The target was a putative pterin-4-alpha-carbinolamine dehydratase: MMAEREPTCSDAEVEAALAALPGWYLQDGWIRRVFTTDGWPTTLMLVNAIGYVAEAAYHHPDLSVTWGRVIVKLRTHSAGGLTPKDFELARRLEEVVLWRPAGPGLTGTPNAFVRGGDPR

The starting design was an 89-residue minibinder: GYASISLFEDDNKLYLDFFATGENGERRFLEVKWNKLDEEAGREAMRALFNVVRPILKSLGFDEEELEEKRKKIEEKFNKIAEEVRKKR

Computed backbone of the complex, before any changes:
Amino acid sequence: MMAEREPTCSDAEVEAALAALPGWYLQDGWIRRVFTTDGWPTTLMLVNAIGYVAEAAYHHPDLSVTWGRVIVKLRTHSAGGLTPKDFELARRLEEVVLWRPAGPGLTGTPNAFVRGGDPR
Amino acid sequence: GYASISLFEDDNKLYLDFFATGENGERRFLEVKWNKLDEEAGREAMRALFNVVRPILKSLGFDEEELEEKRKKIEEKFNKIAEEVRKKR
């Protein structure tokens, strides 16, 4: 069986997908997201959460991790570029990482915890 | 494919880098860095990185024995650095 390369997104498709993902940006052929945290324990908790979601999706990002900061980097290596899988995982990570309760029951953390950060 | 995990010191920080290439041209890079004086942060960083890179290594054809060998070598190097840091106190 011949290996089939998944089609990559055009520049227009990438631009449209990123418009729906505030905070994610294109750099050097990867879509990227900076998350900032309130310290090392939260940073490592975040790394494990990203790893959990990535394994469940079976699509794994590259990471840069330092005190209070994680940069998530996504592309589809087998396709040689960006595919819908990259944007689907990015959306899922936003939903998981930045979820906060909105209802009357759960009140959410009083700590800074995890926030979206500036690009770079 | 090829994969390496490196622990090195630069200034007052330790860097734990994962590099890998696959047969299809896949190139991976993950990095964790922390203050070398914080031994507990270092142990946590090693655990977290290995948790995240384990599935990547498996997808590249490395088995659990090869992964464990890489983990042990990094842990040994870290333990030596931690001992040197403690002796300076």

The site on the target comprised a strand (Asp62 to Thr66), a helical face running from Trp40 to Glu55, the loop bearing Tyr58, His60 and Pro61, and nearby His77 and Ser78. The binder laid its third strand along the target strand and its first helix against the helical face. All structures and outcomes were computed, and none was measured experimentally. Each candidate was compared with the parent sequence, the best design up to that point. Edited residues always belong to the binder.

The first candidate, p.Leu30Lys, replaced a third-strand leucine that rested on target Asp62 and Leu63. With this edit, predicted affinity fell sharply. No reliable binding mode was found, probably because a charged amine suited the surface of target Leu63 poorly, even with an aspartate nearby.

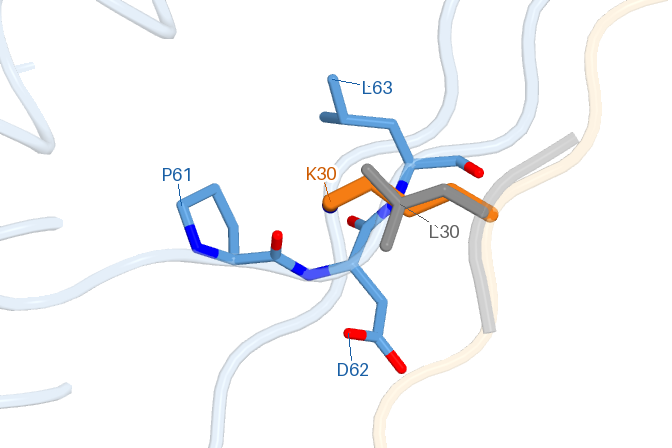
Binder p.Leu30Lys, overlaid on the parent pose near target Pro61, Asp62 and Leu63, with the old side chain gray, the new one orange and target residues blue. Each close-up shows one of several predicted models, with close polar atoms joined by dashes; the text counts only contacts that most of the models share.

The edit p.Ala45Ser changed a first-helix alanine that grazed target Trp40 and Leu44. For this variant, modelled binding strength shrank greatly. The serine grazed only Trp40, and binder Trp34 lost its packing on that ring. A hydroxyl may have been unwelcome in this nonpolar cluster.

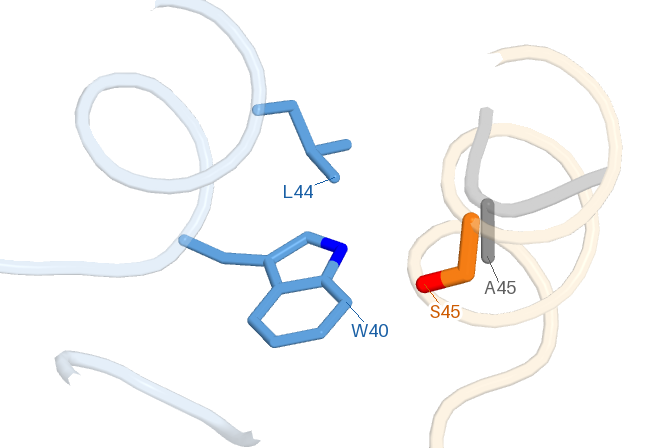
Binder p.Ala45Ser beside target Trp40 and Leu44.

In p.Lys33Ser, the original strand residue formed a backbone hydrogen bond with target Val65 and leaned on Thr66. After the edit, computed affinity was much lower. The complex could not be placed with confidence. Lost packing on Thr66 may have mattered in this background, although serine could in principle keep the backbone bond.

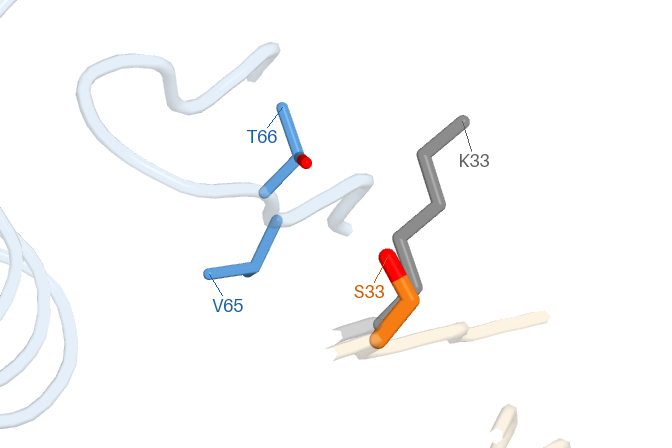
Binder p.Lys33Ser, overlaid on the parent pose near target Val65 and Thr66.

Next came p.Asn24His/p.Glu26Ser/p.Ala41Met. In the binder, loop residue Asn24 brushed target Ser78, strand residue Glu26 lay against His77, and helical Ala41 both packed on Trp40 and hydrogen-bonded to it through the backbone. The prediction flagged a possible large affinity loss. No dependable complex emerged. Methionine might have crowded Trp40, but the edits were not separated.

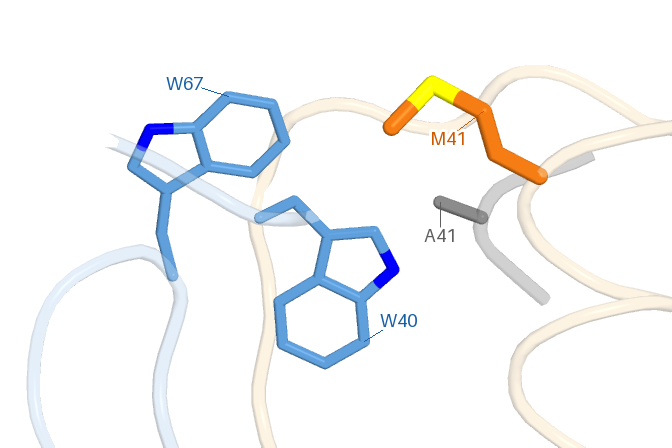
Binder p.Ala41Met beside target Trp40 and Trp67.

The candidate p.Glu26Tyr/p.Arg27His/p.Ala41Val again altered the residues facing target His77 and Trp40, along with a strand arginine that lightly touched target Trp30, Asp62 and His77. Against the parent sequence, it likely lost by a wide margin on predicted binding. Its placement was uncertain. Branched valine may have fitted badly against Trp40, though either new ring near His77 could also have contributed.

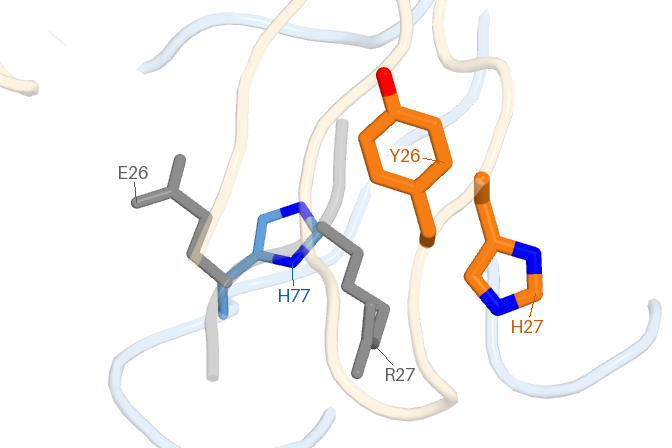
Binder p.Glu26Tyr/p.Arg27His, overlaid on the parent pose near target His77.

In p.Asn24Met/p.Glu31Met/p.Lys33Val, the asparagine near target Ser78 was replaced together with strand residues whose backbones paired with the target, Glu31 with Leu63 and Val65, and Lys33 with Val65. Through these edits, expected affinity fell steeply. The model settled on no clear arrangement. Backbone pairing remained chemically possible, so the contacts did not explain the loss.

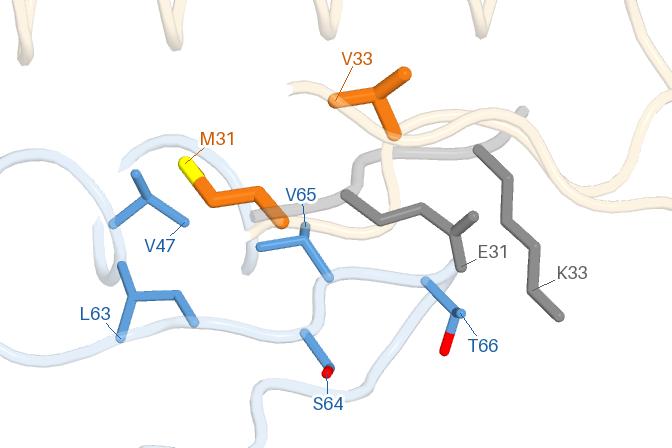
Binder p.Glu31Met/p.Lys33Val beside target Val47 and Leu63 to Thr66.

The candidate p.Lys13His/p.Phe29Tyr/p.Leu49Phe changed Phe29, whose backbone hydrogen-bonded to target Asp62, and residues in the second strand and first helix that had no stable target contact. For this variant, predicted binding strength shrank markedly. No credible pose was obtained. The edits away from the interface could have disturbed the binder's own packing.

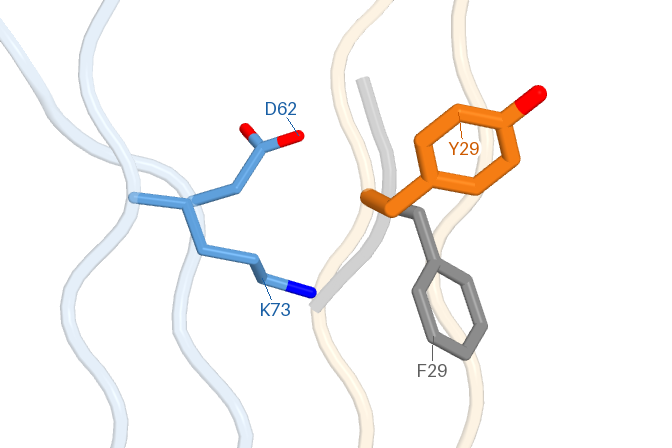
Binder p.Phe29Tyr, overlaid on the parent pose near target Asp62 and Lys73.

The edits p.Arg27Lys/p.Leu30Ser/p.Glu31Ser all lay in the third strand. The arginine had skimmed target Trp30, Asp62 and His77, the leucine had rested on Asp62 and Leu63, and the glutamate had paired with Leu63 and Val65 through its backbone. Afterwards, computed affinity was far lower. The binder had no well-defined position. As with the earlier lysine, a polar residue at binder position 30 was a plausible cause, though it was not isolated here.

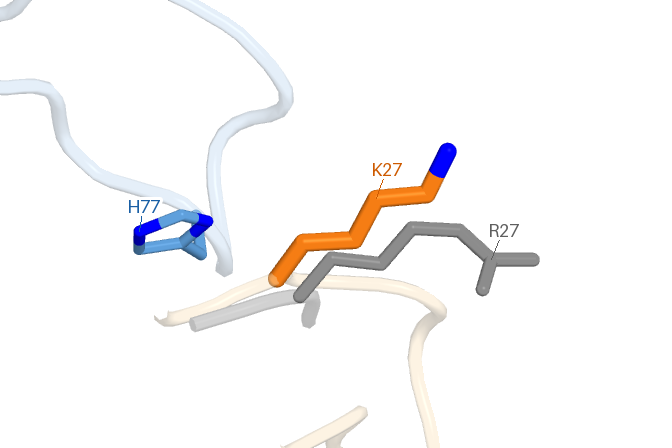
Binder p.Arg27Lys, overlaid on the parent pose near target His77.

The edit p.Phe29Tyr was then made alone, at the residue whose backbone bonded to target Asp62. The prediction flagged it as probably neutral for affinity, and the parent sequence was retained. Tyrosine kept that bond, packed on Asp62 and added backbone pairing with target Leu63. Binder Val52 gained contact with target Asn48, while binder Glu26 lost its packing on His77, and these shifts may have cancelled out. Tyrosine alone therefore did not account for the earlier loss with p.Lys13His/p.Phe29Tyr/p.Leu49Phe.

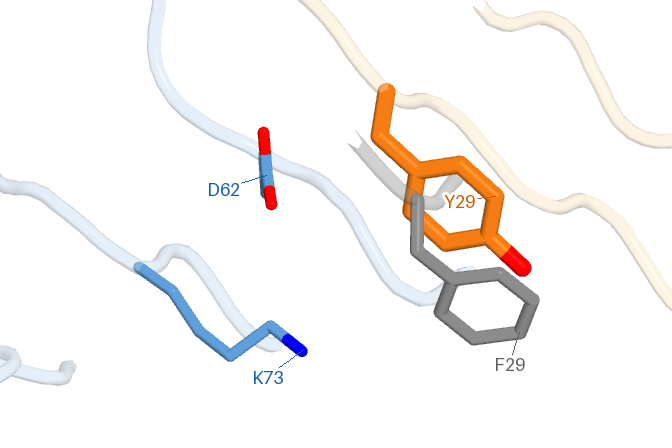
Binder p.Phe29Tyr beside target Asp62 and Lys73.

In p.Glu26Asp/p.Val32Met/p.Lys33Ser, the old glutamate lay on target His77, the valine on Trp40 and Val65, and the lysine on Thr66, with its backbone paired to Val65. This candidate likely won on predicted binding and became the parent sequence. Binder Asp26 only brushed His77, and Ser33 kept the backbone bond without the Thr66 packing. Met32 reached target Leu44 and Val65, and binder Val52 gained contact with target Asn48. Flexible methionine may have filled the nonpolar space between the target's strand and helix better, but no edit could be credited individually. Notably, the serine that had been costly alone was accommodated in this combination.

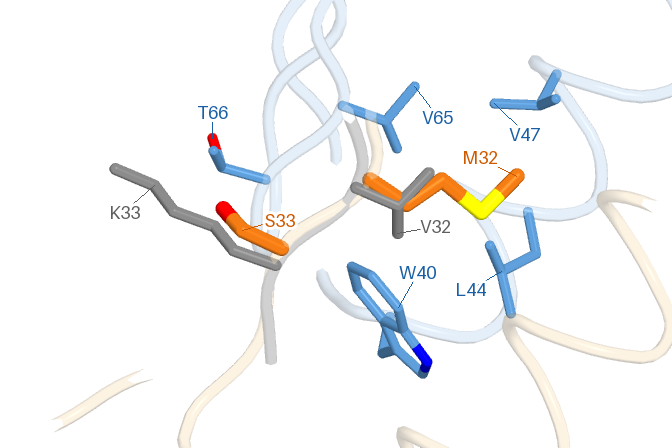
Binder p.Val32Met/p.Lys33Ser beside target Trp40, Leu44, Val47, Val65 and Thr66.

The candidate p.Met32Val/p.Glu44Leu/p.Ala48Leu removed that methionine from target Leu44 and Val65. It also changed helical Glu44, by then resting on target Trp40, and Ala48, which met target Leu44. With these edits, modelled affinity fell heavily. No trustworthy complex resulted. Valine had been workable in the starting design, so crowding by the new leucines was a reasonable suspicion, though the valine's context had also changed.

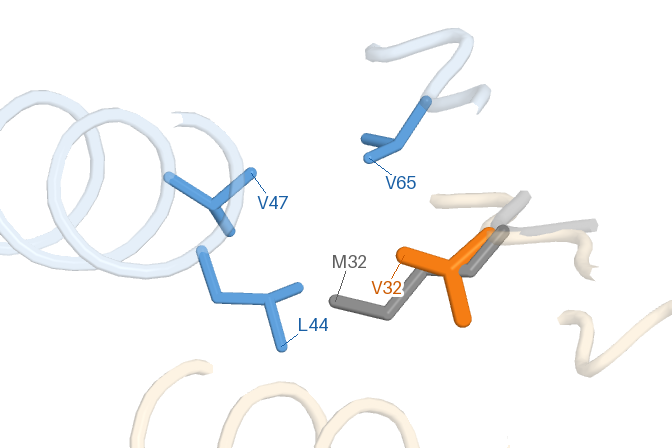
Binder p.Met32Val, overlaid on the parent pose near target Leu44, Val47 and Val65.

In p.Phe29Tyr/p.Leu30Pro/p.Val52Ile, the phenylalanine had made backbone bonds to target Asp62 and Leu63, the leucine had packed on Leu63, and the helical valine had met Val47 and Asn48. For this variant, expected binding strength shrank severely. The binding mode was unresolved. Proline lacks an amide hydrogen and distorts strands, making it the likeliest, though unproven, cause.

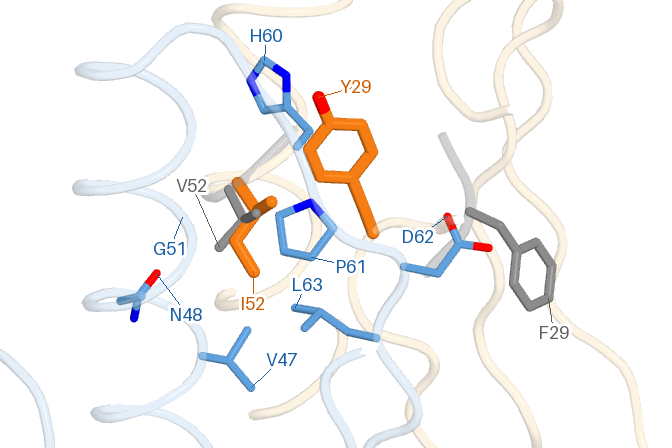
Binder p.Phe29Tyr/p.Val52Ile, overlaid on the parent pose near target Val47, Asn48, Gly51 and His60 to Leu63.

The edit p.Ile56Trp replaced a first-helix isoleucine that lay against target His60. After it, predicted affinity was higher, and the variant became the parent sequence. Tryptophan spread over target Gly51, Ala54, Glu55 and His60 and hydrogen-bonded to the Gly51 backbone. Glycine, having no side chain, probably left room for the broad indole and exposed a carbonyl to its NH. Binder Arg27 also gained packing and a salt bridge with target Asp62, and Arg28 a hydrogen bond to Tyr58. These gains apparently outweighed the loss of binder Phe29's bond to Asp62, Met32's packing on target Leu44 and Pro55's on target Glu55.

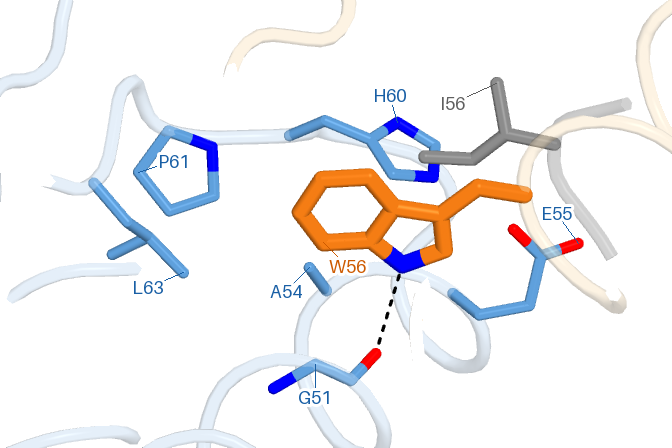
Binder p.Ile56Trp beside target Gly51, Ala54, Glu55, His60, Pro61 and Leu63.

The candidate p.Arg27Ala/p.Ala41Leu/p.Glu44Val altered the arginine that touched target His77 and formed the salt bridge with Asp62, plus helical residues that lay on target Trp40. The prediction flagged a possible major affinity loss. The binder could not be positioned reliably. Alanine could not keep the salt bridge, and leucine may have crowded Trp40, but their shares were unknown.

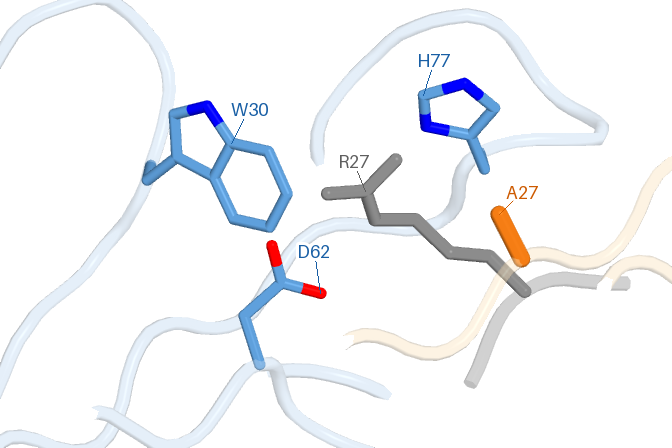
Binder p.Arg27Ala, overlaid on the parent pose near target Trp30, Asp62 and His77.

In p.Arg28Thr/p.Ser33Glu/p.Ser59Pro, the strand arginine had hydrogen-bonded to target Tyr58 and His60, and Ser33 had paired with Val65. Helical Ser59 had bonded to target Glu55 and both bonded to and packed on Tyr58. Against the parent sequence, this candidate likely lost on computed binding. Binder Thr28 bonded only to the backbone of target Pro61, Pro59 scarcely reached Tyr58, and Glu33 added packing on Thr66. Elsewhere, binder Asp26 and Phe29 gained hydrogen bonds and Met32 regained target Leu44, while some strand packing on target Asp62 and Val47 disappeared. The thinner polar network around the target loop probably outweighed the additions.

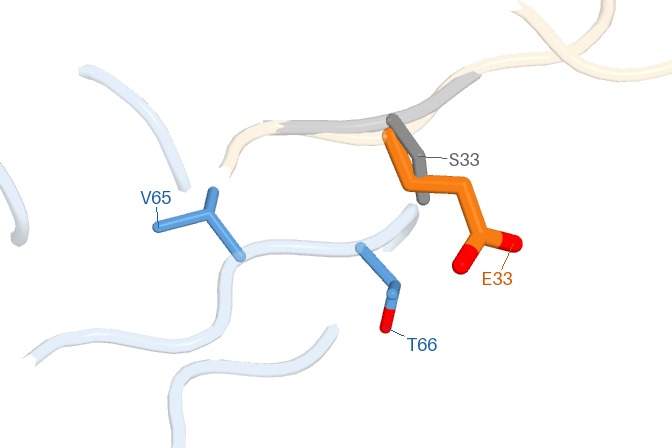
Binder p.Ser33Glu beside target Val65 and Thr66.

The edit p.Met32Ser replaced the strand methionine resting on target Val65. Through this single change, predicted affinity fell drastically. No convincing complex remained. Since both valine and methionine had supported a defined interface, the position appeared to need a nonpolar side chain able to cover Val65.

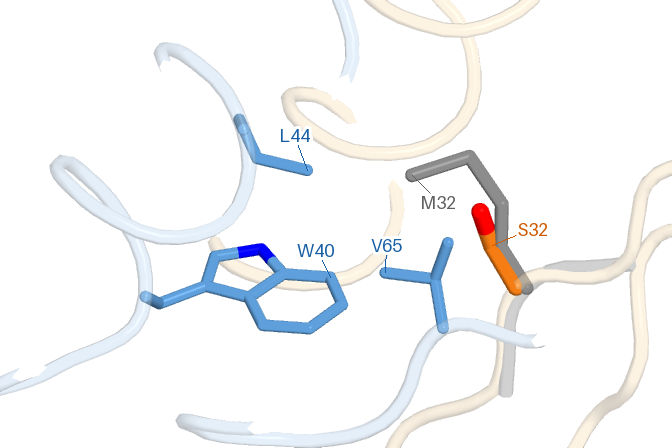
Binder p.Met32Ser, overlaid on the parent pose near target Trp40, Leu44 and Val65.

The candidate p.Glu44Lys/p.Val52Met/p.Trp56Tyr changed the helical residues lying, respectively, on target Trp40, on Val47 and Asn48, and on the patch around Gly51. For this variant, modelled binding strength shrank substantially. Its pose was indeterminate. Tyrosine could not have copied the indole's hydrogen-bond geometry, but isoleucine had served there without that bond, so the charge reversal or the longer methionine may also have mattered.

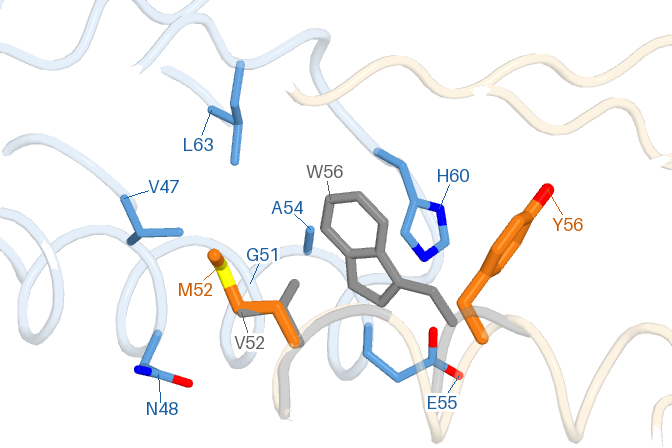
Binder p.Val52Met/p.Trp56Tyr, overlaid on the parent pose near target Val47, Asn48, Gly51, Ala54, Glu55, His60 and Leu63.

The edit p.Leu60Ile concerned a first-helix leucine in marginal contact with target Tyr58. After it, expected affinity was about the same, and the parent sequence was kept. Isoleucine made the same faint contact, suggesting that this peripheral position tolerated either isomer.

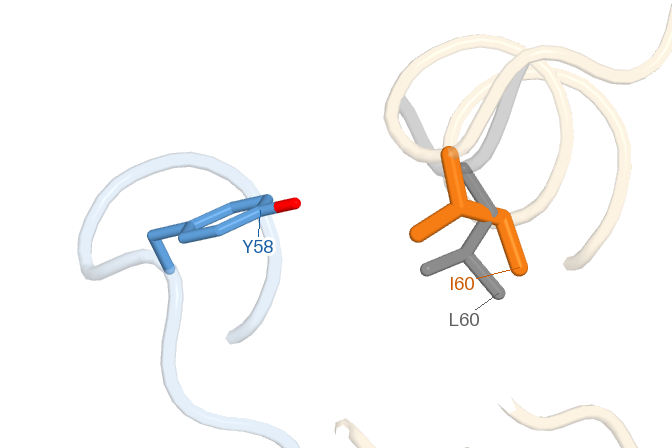
Binder p.Leu60Ile beside target Tyr58.

In p.Glu31Asn/p.Trp34Ile/p.Ser59Val, the glutamate had paired with target Leu63 and Val65, the strand tryptophan had packed on target Trp40, and the serine had bonded to Glu55 and Tyr58. The prediction flagged a possible large affinity loss. Binder Asn31 kept the pairing and added a hydrogen bond to target Ser64, but Ile34 made no lasting contact and Val59 only grazed Tyr58. Binder Trp56 also lost its hold on target Gly51, and Arg27 its packing on Asp62. Weakening both ends of the interface probably cost more than the new bond returned.

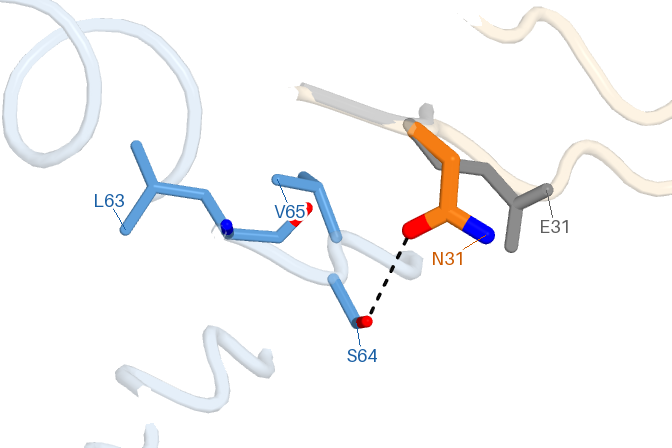
Binder p.Glu31Asn beside target Leu63, Ser64 and Val65.

The best design overall carried p.Glu26Asp/p.Val32Met/p.Lys33Ser/p.Ile56Trp, had a confidently modelled interface and was predicted to bind far better than the starting design: GYASISLFEDDNKLYLDFFATGENGDRRFLEMSWNKLDEEAGREAMRALFNVVRPWLKSLGFDEEELEEKRKKIEEKFNKIAEEVRKKR

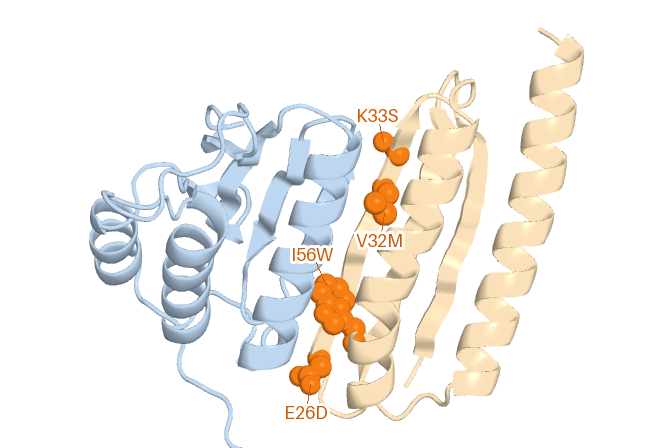
The final complex, with the target pale blue, the binder pale orange and side chains differing from the start shown as orange spheres.

Taken together, the predictions favored a binder strand whose backbone at positions 29, 31 and 33 paired with target Leu63 and Val65. On that strand they favored nonpolar side chains, leucine at 30 against target Val47 and Leu63 and methionine at 32 over Val65. Target Trp40 was best met by binder Trp34 and Glu44 together with small alanines at 41 and 45, while Ala48 and Val52 fitted against target Leu44, Val47 and Asn48. At the other end, the clearest single-edit gain in predicted affinity came from tryptophan at 56 over target Gly51. The best design supported it with polar groups: binder Arg27 at target Asp62, Arg28 at Tyr58 and His60, and Ser59 at Glu55 and Tyr58.

The predictions argued against lysine at binder position 30 and serine at 32 or 45. With less certainty, because the edits came in groups, they disfavored proline in the pairing strand, bulkier residues at 41 and 48, and removal of Trp34, the arginines or Ser59. Tyrosine at 29 and isoleucine at 60 made little difference alone, and the value of serine at 33 depended on the accompanying edits.